The target was the Rho termination factor-like N-terminal domain-containing protein from bacteria.

Target sequence: MDYSYKDLKQKTVAQLREIASGIEHEAVQGYTQLNKDHLLEAICKALNIDMYQHRRAVGVDKAKIKVEIRKLKRERDRLLEEKGDSKKLKKVRKEIKLLKNKLRRALVVTQ

Starting minibinder sequence: SEEEKEERRIRILRILFKIEDPIDDFIYSLFDLYEIVLYDLGPEAAEEVKEEIRERAREAERLKKRLSRLVEEKEAAQ

A model of the two together, with the target as the first chain:
């Protein structure tokens, strides 16, 4: 069974222990005593799964979020200059804030 | 008047957007730099700079807040 990092990250610790039990590799020795984060790392090492590739995939999602933020900022500026409906402006500003929070959570360093 | 209040609100928001956008762009650039270090130099190198990048981002957030308060204070005094 081939796993990606994304597949493994979604699993419970019990599911990860089951996977580790079928792996003959020194990295997963003692797997029953590892917490989820350490167990995930051990399995990725044992299966030669690049944990940093998921960060590149997150980087791709990050770019899509940034594009959407730019689109909303153009709408925000248009609504401001046209003295548009203040409810629409508040909605656009809230959506930008929601996307900014989503982007922040996607960035590894803010953990 | 209500027109004067609306014009002041628009002036405040225009200035706030001009302040917030470049500061947000700077913060995201800091996180992009972290990912470059992580991806191209590896996790040990990235760990060495992680806290510095976090602190620079927190400082920029604090500056954004301070400048936003300043804009609101100065526009209220007008």
């Amino acid at each position: 069974m081939d796993y990606s990092y994304k597949d493994l990250k979604q699993k419970t610790v019990a599911q990860l222990r089951e996977i580790a039990s079928g792996i003959e590799h020194e990295a997963v020795q003692g797997y029953t005593q590892l917490n989820k984060d350490h167990l995930l790392e051990a399995i990725c090492k044992a299966l030669n799964i690049d944990m940093y590739q998921h960060r590149r995939a997150v980087g791709v999602d990050k770019a899509k979020i940034k594009v959407e933020i730019r689109k909303l900022k153009r709408e925000r500026d248009r609504l401001l200059e046209e003295k548009g409906d203040s409810k629409k402006l508040k909605k656009v500003r809230k959506e930008i804030k929601l996307l900014k929070n989503k982007l922040r959570r996607a960035l590894v360093v803010t953990q | 008047s209500e027109e004067e209040k609306e014009e002041r609100r628009i002036r405040i928001l225009r200035i706030l957007f001009k302040i917030e956008d470049p500061i947000d762009d700077f913060i995201y650039s800091l996180f992009d730099l972290y990912e470059i270090v992580l991806y191209d130099l590896g996790p040990e190198a990235a760990e060495e700079v992680k806290e510095e990048i976090r602190e620079r981002a927190r400082e920029a957030e604090r500056l954004k807040k301070r400048l936003s308060r300043l804009v609101e204070e100065k526009e209220a005094a007008q």

Every structure and every effect on binding described here was predicted by computation, and none was measured.

The first variant combined Y39W in binder helix 1 with R54Q in helix 2 and was predicted to be neutral, so the starting design remained the reference, the best design so far. Tyr39 had rested against target Arg56, whereas the larger tryptophan lay against His54 and Arg55. Binder Arg54 had contacted target Val109 and hydrogen-bonded to the Gln111 backbone, but glutamine only grazed Val109. The binder also shifted, and its Leu38 left target Tyr52 and Arg55.

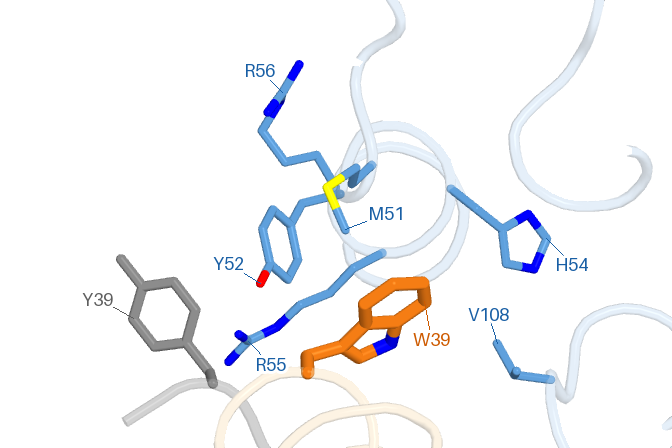
Y39W near target Tyr52, His54, Arg55 and Arg56, with the old side chain in gray, the new one in orange and target residues in blue. Each close-up shows one of several predicted models, with close polar atoms joined by dashes; the description keeps to bonds found in a majority of the models.

Pairing Y28D in helix 1 with R54Q left the ranking about the same. Tyr28 had lain against target Lys66, Leu103 and Leu107, while aspartate formed salt bridges with Lys100 and Arg104. Binder Gln54 made no lasting contact. New charge pairs on this basic surface may have offset the lost packing, and the reference was unchanged.

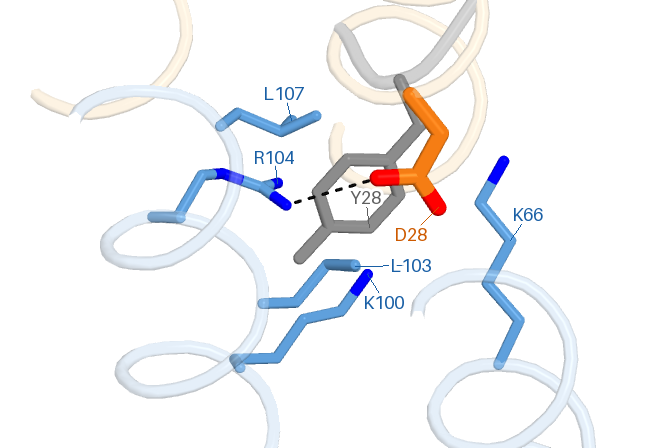
Y28D among target Lys66, Lys100, Leu103, Arg104 and Leu107.

D32N in helix 1 and P43F in helix 2 were together predicted to be neutral and were not kept. Removing the charge of Asp32 cost its salt bridges to target Lys62 and Lys66, and phenylalanine did not retain the contact of Pro43 with target Tyr52. Binder Glu35 gained a hydrogen bond to the target Val108 backbone, which may have compensated.

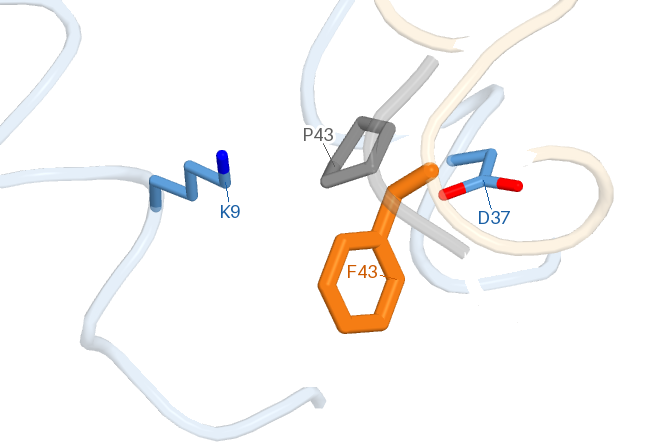
P43F with target Lys9 and Asp37, the old binder overlaid on the new pose.

A variant with F31E in helix 1 and E47V in helix 2 was predicted to bind more tightly and became the reference. Phe31 had made nonpolar contacts with target Leu107 and Val109. Glutamate lay against Leu107 and Val108, formed a salt bridge with target Lys62 and hydrogen-bonded to the backbone of Val108 and Val109, polar interactions that a phenyl ring cannot supply. Binder Glu47 had lacked a stable partner, whereas valine met target Asp37, His38 and Glu41, an acidic patch that probably suits an uncharged residue. Neither replacement could be credited separately.

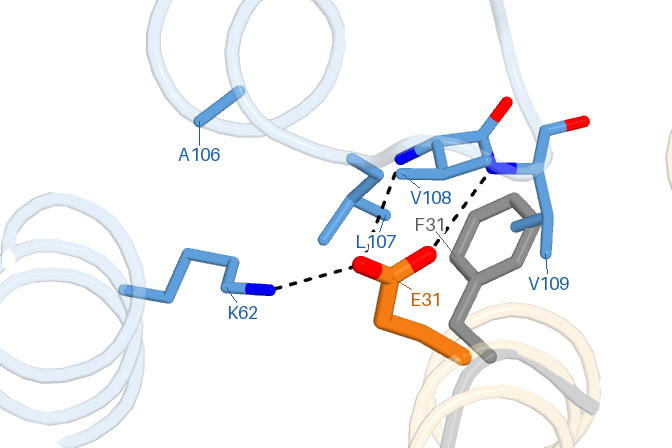
F31E with target Lys62, Leu107, Val108 and Val109, the old binder overlaid on the new pose.

I10E in helix 1 together with R54N in helix 2 was predicted to weaken binding greatly. Glu10 kept the isoleucine's contacts with target Leu80 and Lys83 and added a salt bridge to the latter. In this reference, binder Arg54 hydrogen-bonded to the target Val108 backbone and touched Val109 and Gln111, all of which the short asparagine lost. Binder Glu31 also let go of Val108, suggesting that the damage lay along the target's C-terminal segment.

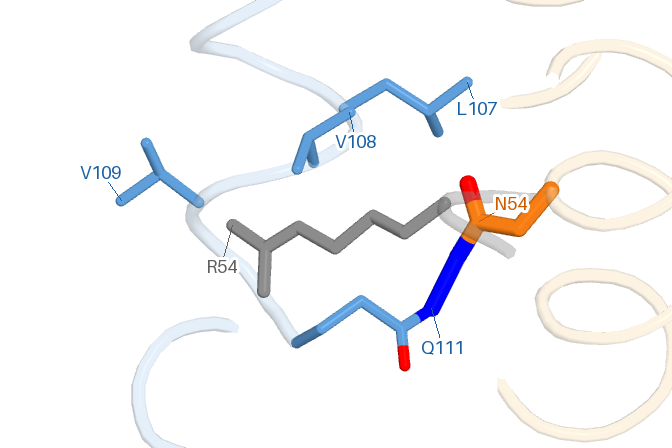
R54N beside target Leu107, Val108, Val109 and Gln111.

The single replacement Y34F in helix 1 ranked lower than the reference. Tyr34 had hydrogen-bonded to target Arg55 and leaned on Val108, while phenylalanine, which lacks the hydroxyl, contacted target Ala106 instead. The binder moved, and its Glu31 lost packing with Val108. The hydroxyl may have helped to position the ring.

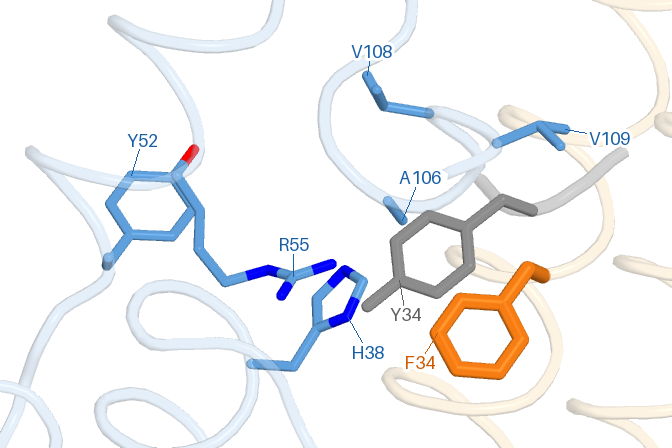
Y34F among target His38, Arg55, Ala106 and Val108.

Combining Y34E in helix 1 with R54Y in helix 2 was predicted to be strongly deleterious. Glu34 gave up the tyrosine's contacts with target Arg55 and Val108 and only brushed Leu107. Binder Tyr54 touched target Leu107 and hydrogen-bonded to its backbone, replacing the arginine's hold on Val108, Val109 and Gln111. Binder Glu31 again lost Val108, so a looser grip around that residue was a plausible cause.

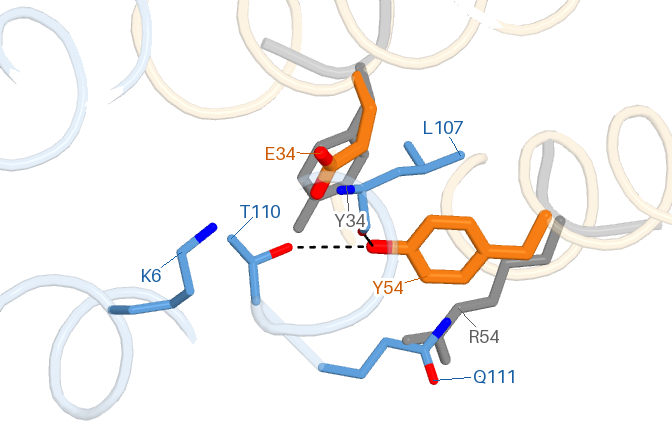
R54Y and Y34E with target Lys6, Leu107, Thr110 and Gln111, the old binder overlaid on the new pose.

E61D in helix 2 made little difference to predicted binding and was not adopted. Glutamate and the shorter aspartate both formed a salt bridge with target Arg104, so this pairing appeared to tolerate a change in reach.

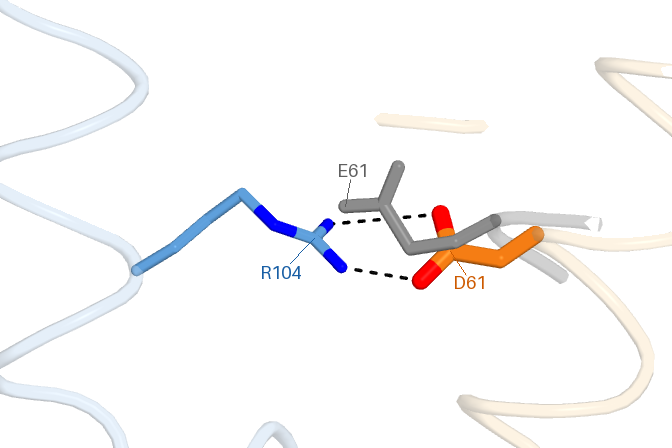
E61D beside target Arg104.

E44D, near the start of helix 2, was predicted to be neutral, and the reference stood. Glu44 had formed a salt bridge with target Lys45 and a backbone hydrogen bond with Glu41, while sitting close to that glutamate's negative charge. Aspartate made no persistent contact, so attraction and repulsion may have been lost in similar measure.

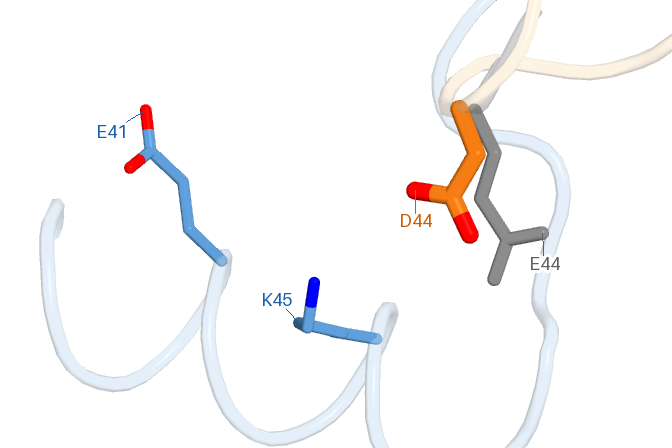
E44D beside target Glu41 and Lys45.

With F17E in helix 1 and P43D in helix 2, the binder ranked far lower. Phe17 had nestled among target Arg76, Leu80 and Arg93. Glutamate formed a salt bridge with Arg76 but lost the others and approached the like charge of target Asp77. Binder Asp43 lost the proline's contacts with target Glu41 and Tyr52. The binder shifted, and its Ile10 and Leu13 left target Leu80. Reduced nonpolar packing was a likely cause, although either replacement could have contributed.

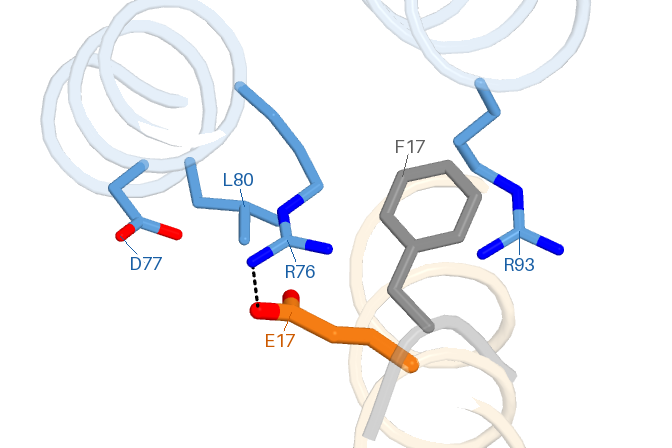
F17E with target Arg76, Asp77, Leu80 and Arg93, the old binder overlaid on the new pose.

R14N in helix 1 was predicted to strengthen binding and joined F31E and E47V in the reference. Arg14 had touched target Leu80 while holding its positive charge near Lys83. Asparagine kept the Leu80 contact and presumably relieved the repulsion. Nearby, binder Glu6 gained hydrogen bonds to target Ser86, despite approaching Asp85, while binder Ile10 and Leu13 moved off Leu80.

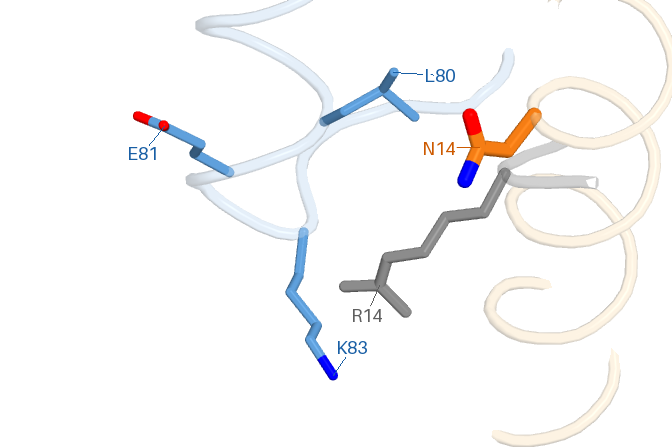
R14N near target Leu80, Glu81 and Lys83.

When E61D in helix 2 was tried on this new reference, it ranked about level and was not kept. Aspartate preserved the salt bridge to target Arg104 but lost the glutamate's packing against that side chain, apparently at little cost.

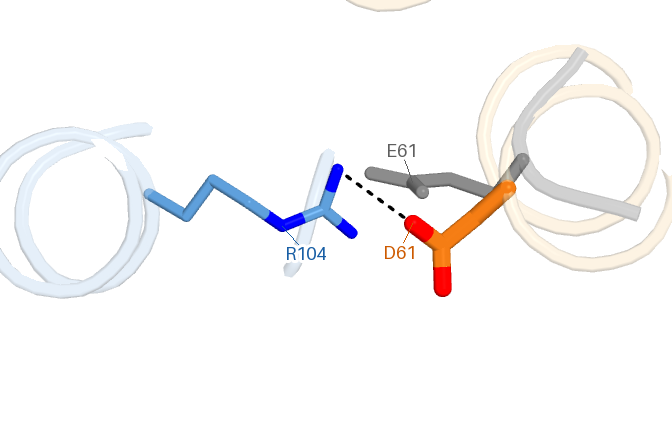
E61D and the neighboring target residue Arg104.

Y28N and Y34F, both in helix 1, gave a variant predicted to bind more weakly. Tyr28 had covered target Leu103 and Leu107, whereas asparagine retained only Leu103 and hydrogen-bonded to Arg104. The ring at binder position 34 moved from target Val108 to His38, and binder Lys50 and Ile53 lost target Val108 and Val109, respectively. Tyr34 had no hydrogen bond to target Arg55 in this reference, so lost packing was the likelier explanation.

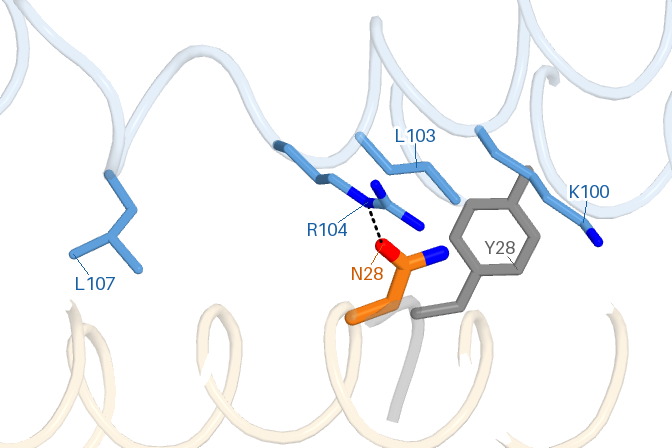
Y28N among target Lys100, Leu103, Arg104 and Leu107.

The helix 2 replacements E51K and I53W were jointly predicted to be highly deleterious. Position 51 had no stable contact with the target before or after. Ile53 had sat against target Val109, a contact that tryptophan lost, and binder Glu31 came away from target Val108. The bulky indole may have fitted poorly, although an indirect effect of the charge reversal could not be excluded.

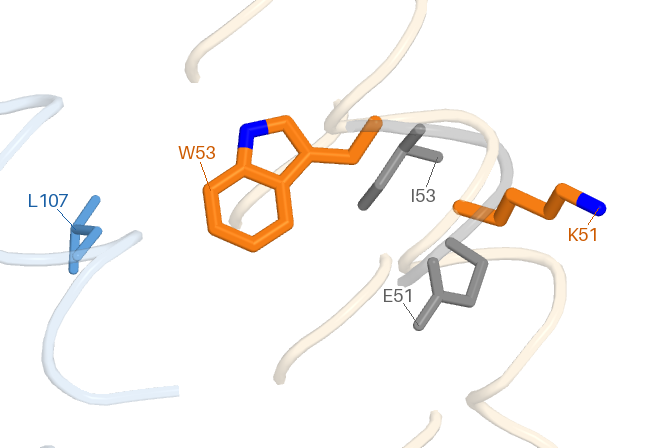
I53W and E51K with target Leu107, the old binder overlaid on the new pose.

A variant carrying Y28N in helix 1 and S68F in helix 2 ranked much lower. Asn28 exchanged the tyrosine's contacts with target Leu103 and Leu107 for contact with Lys66 and a hydrogen bond to Arg104. Binder Ser68 had had no regular partner, and phenylalanine only skimmed target Arg93. The binder repositioned, and its Glu31 lost the hydrogen bonds to the backbone of target Val108 and Val109, which probably contributed.

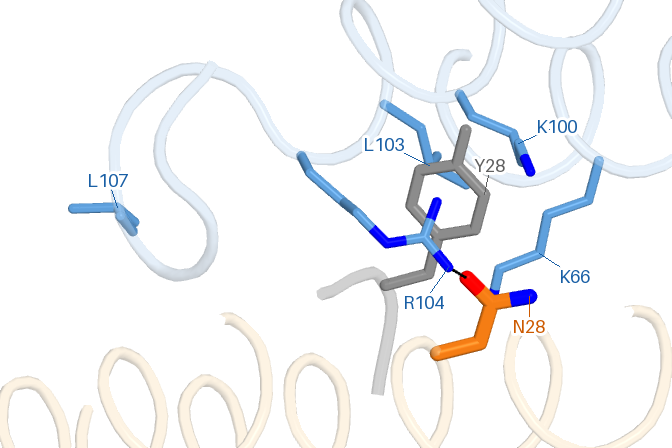
Y28N near target Lys66, Leu103, Arg104 and Leu107.

Y28N in helix 1 combined with E61D in helix 2 was predicted to weaken binding sharply. Asn28 touched target Lys66 in place of Leu103 and Leu107, while binder Asp61 kept the salt bridge to target Arg104. Farther away, binder Glu6 lost its hydrogen bonds to target Ser86. Because E61D alone had been neutral on this reference, the result pointed to Y28N, at least in this combination. Asparagine offers neither the tyrosine's broad surface nor the charge that may have compensated in the earlier Y28D variant.

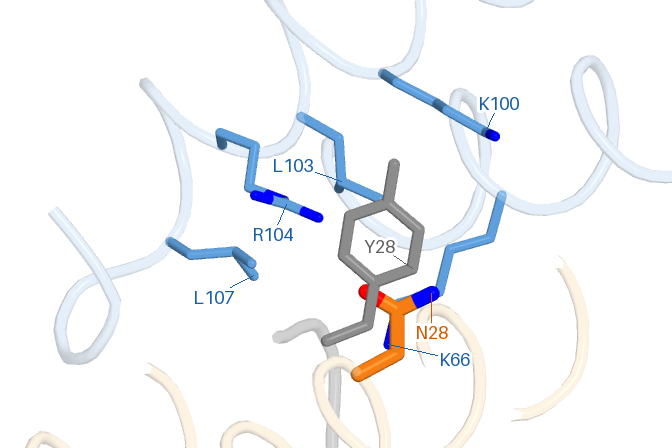
Y28N with target Lys66, Lys100, Leu103, Arg104 and Leu107.

E20P, in the middle of helix 1, produced a variant predicted to bind far more weakly. Glu20 had formed a salt bridge with target Arg93, whereas proline scarcely reached target Lys100, and the binder shifted. Proline lacks the backbone amide hydrogen that a helix needs, so distortion may have added to the cost of the lost charge pair.

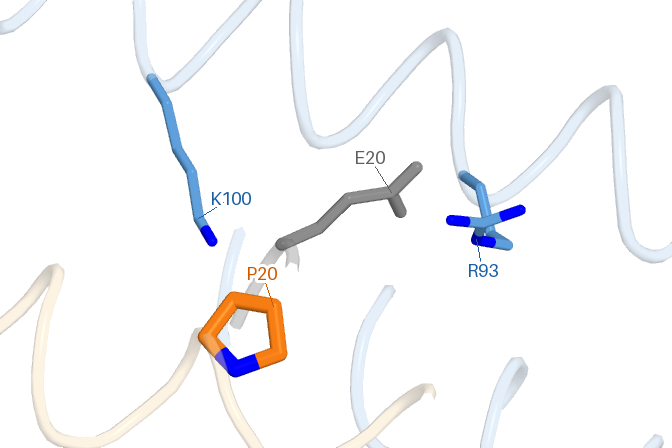
E20P near target Arg93 and Lys100.

A57V in helix 2 ranked far lower than the reference. Alanine had fitted against target Val109, but valine made only glancing contact with Val109 and Thr110, and the distant binder Glu6 lost its hydrogen bonds to target Ser86. A branched side chain may have been too large for this close approach, and valine also favors helices less than alanine does.

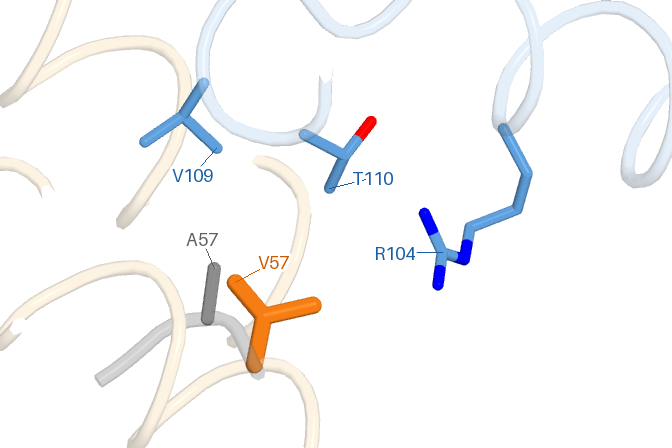
A57V beside target Arg104, Val109 and Thr110.

The best design overall carried F31E, E47V and R14N. It ranked far higher than the starting design, and its interface was predicted with confidence.

Final sequence: SEEEKEERRIRILNILFKIEDPIDDFIYSLEDLYEIVLYDLGPEAAVEVKEEIRERAREAERLKKRLSRLVEEKEAAQ

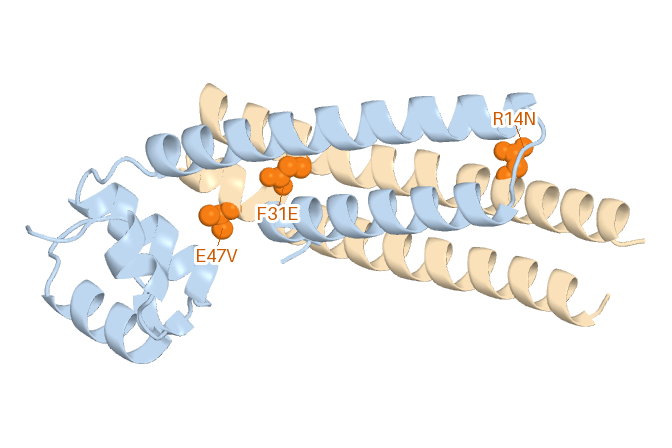
The whole final complex, with the target in pale blue, the binder in pale orange and side chains that differ from the start as orange spheres.

Taken together, the predictions favored a binder that held the target's C-terminal segment through both backbone hydrogen bonds and close packing. Binder Glu31 and Arg54 supplied the hydrogen bonds, while Tyr28, Tyr34, Ile53 and the small Ala57 fitted against target Leu103, Leu107, Val108 and Val109. Binder Val47 arrived with Glu31 but was not among the final contacts, so its contribution remained uncertain.

Along the target's basic helices, the favored design placed acidic side chains at binder positions 20, 21, 24, 32, 35 and 61, with either acid tolerated at 61. Around target Leu80 and Leu89, it used the nonpolar binder residues Ile10, Leu13 and Phe17, and an uncharged asparagine in place of arginine at position 14.

The predictions argued against proline at binder position 20, asparagine at 28, phenylalanine at 34 and valine at 57. On the weaker evidence of paired replacements, they also disfavored glutamate at 17 or 34, tryptophan at 53, and asparagine or tyrosine at 54.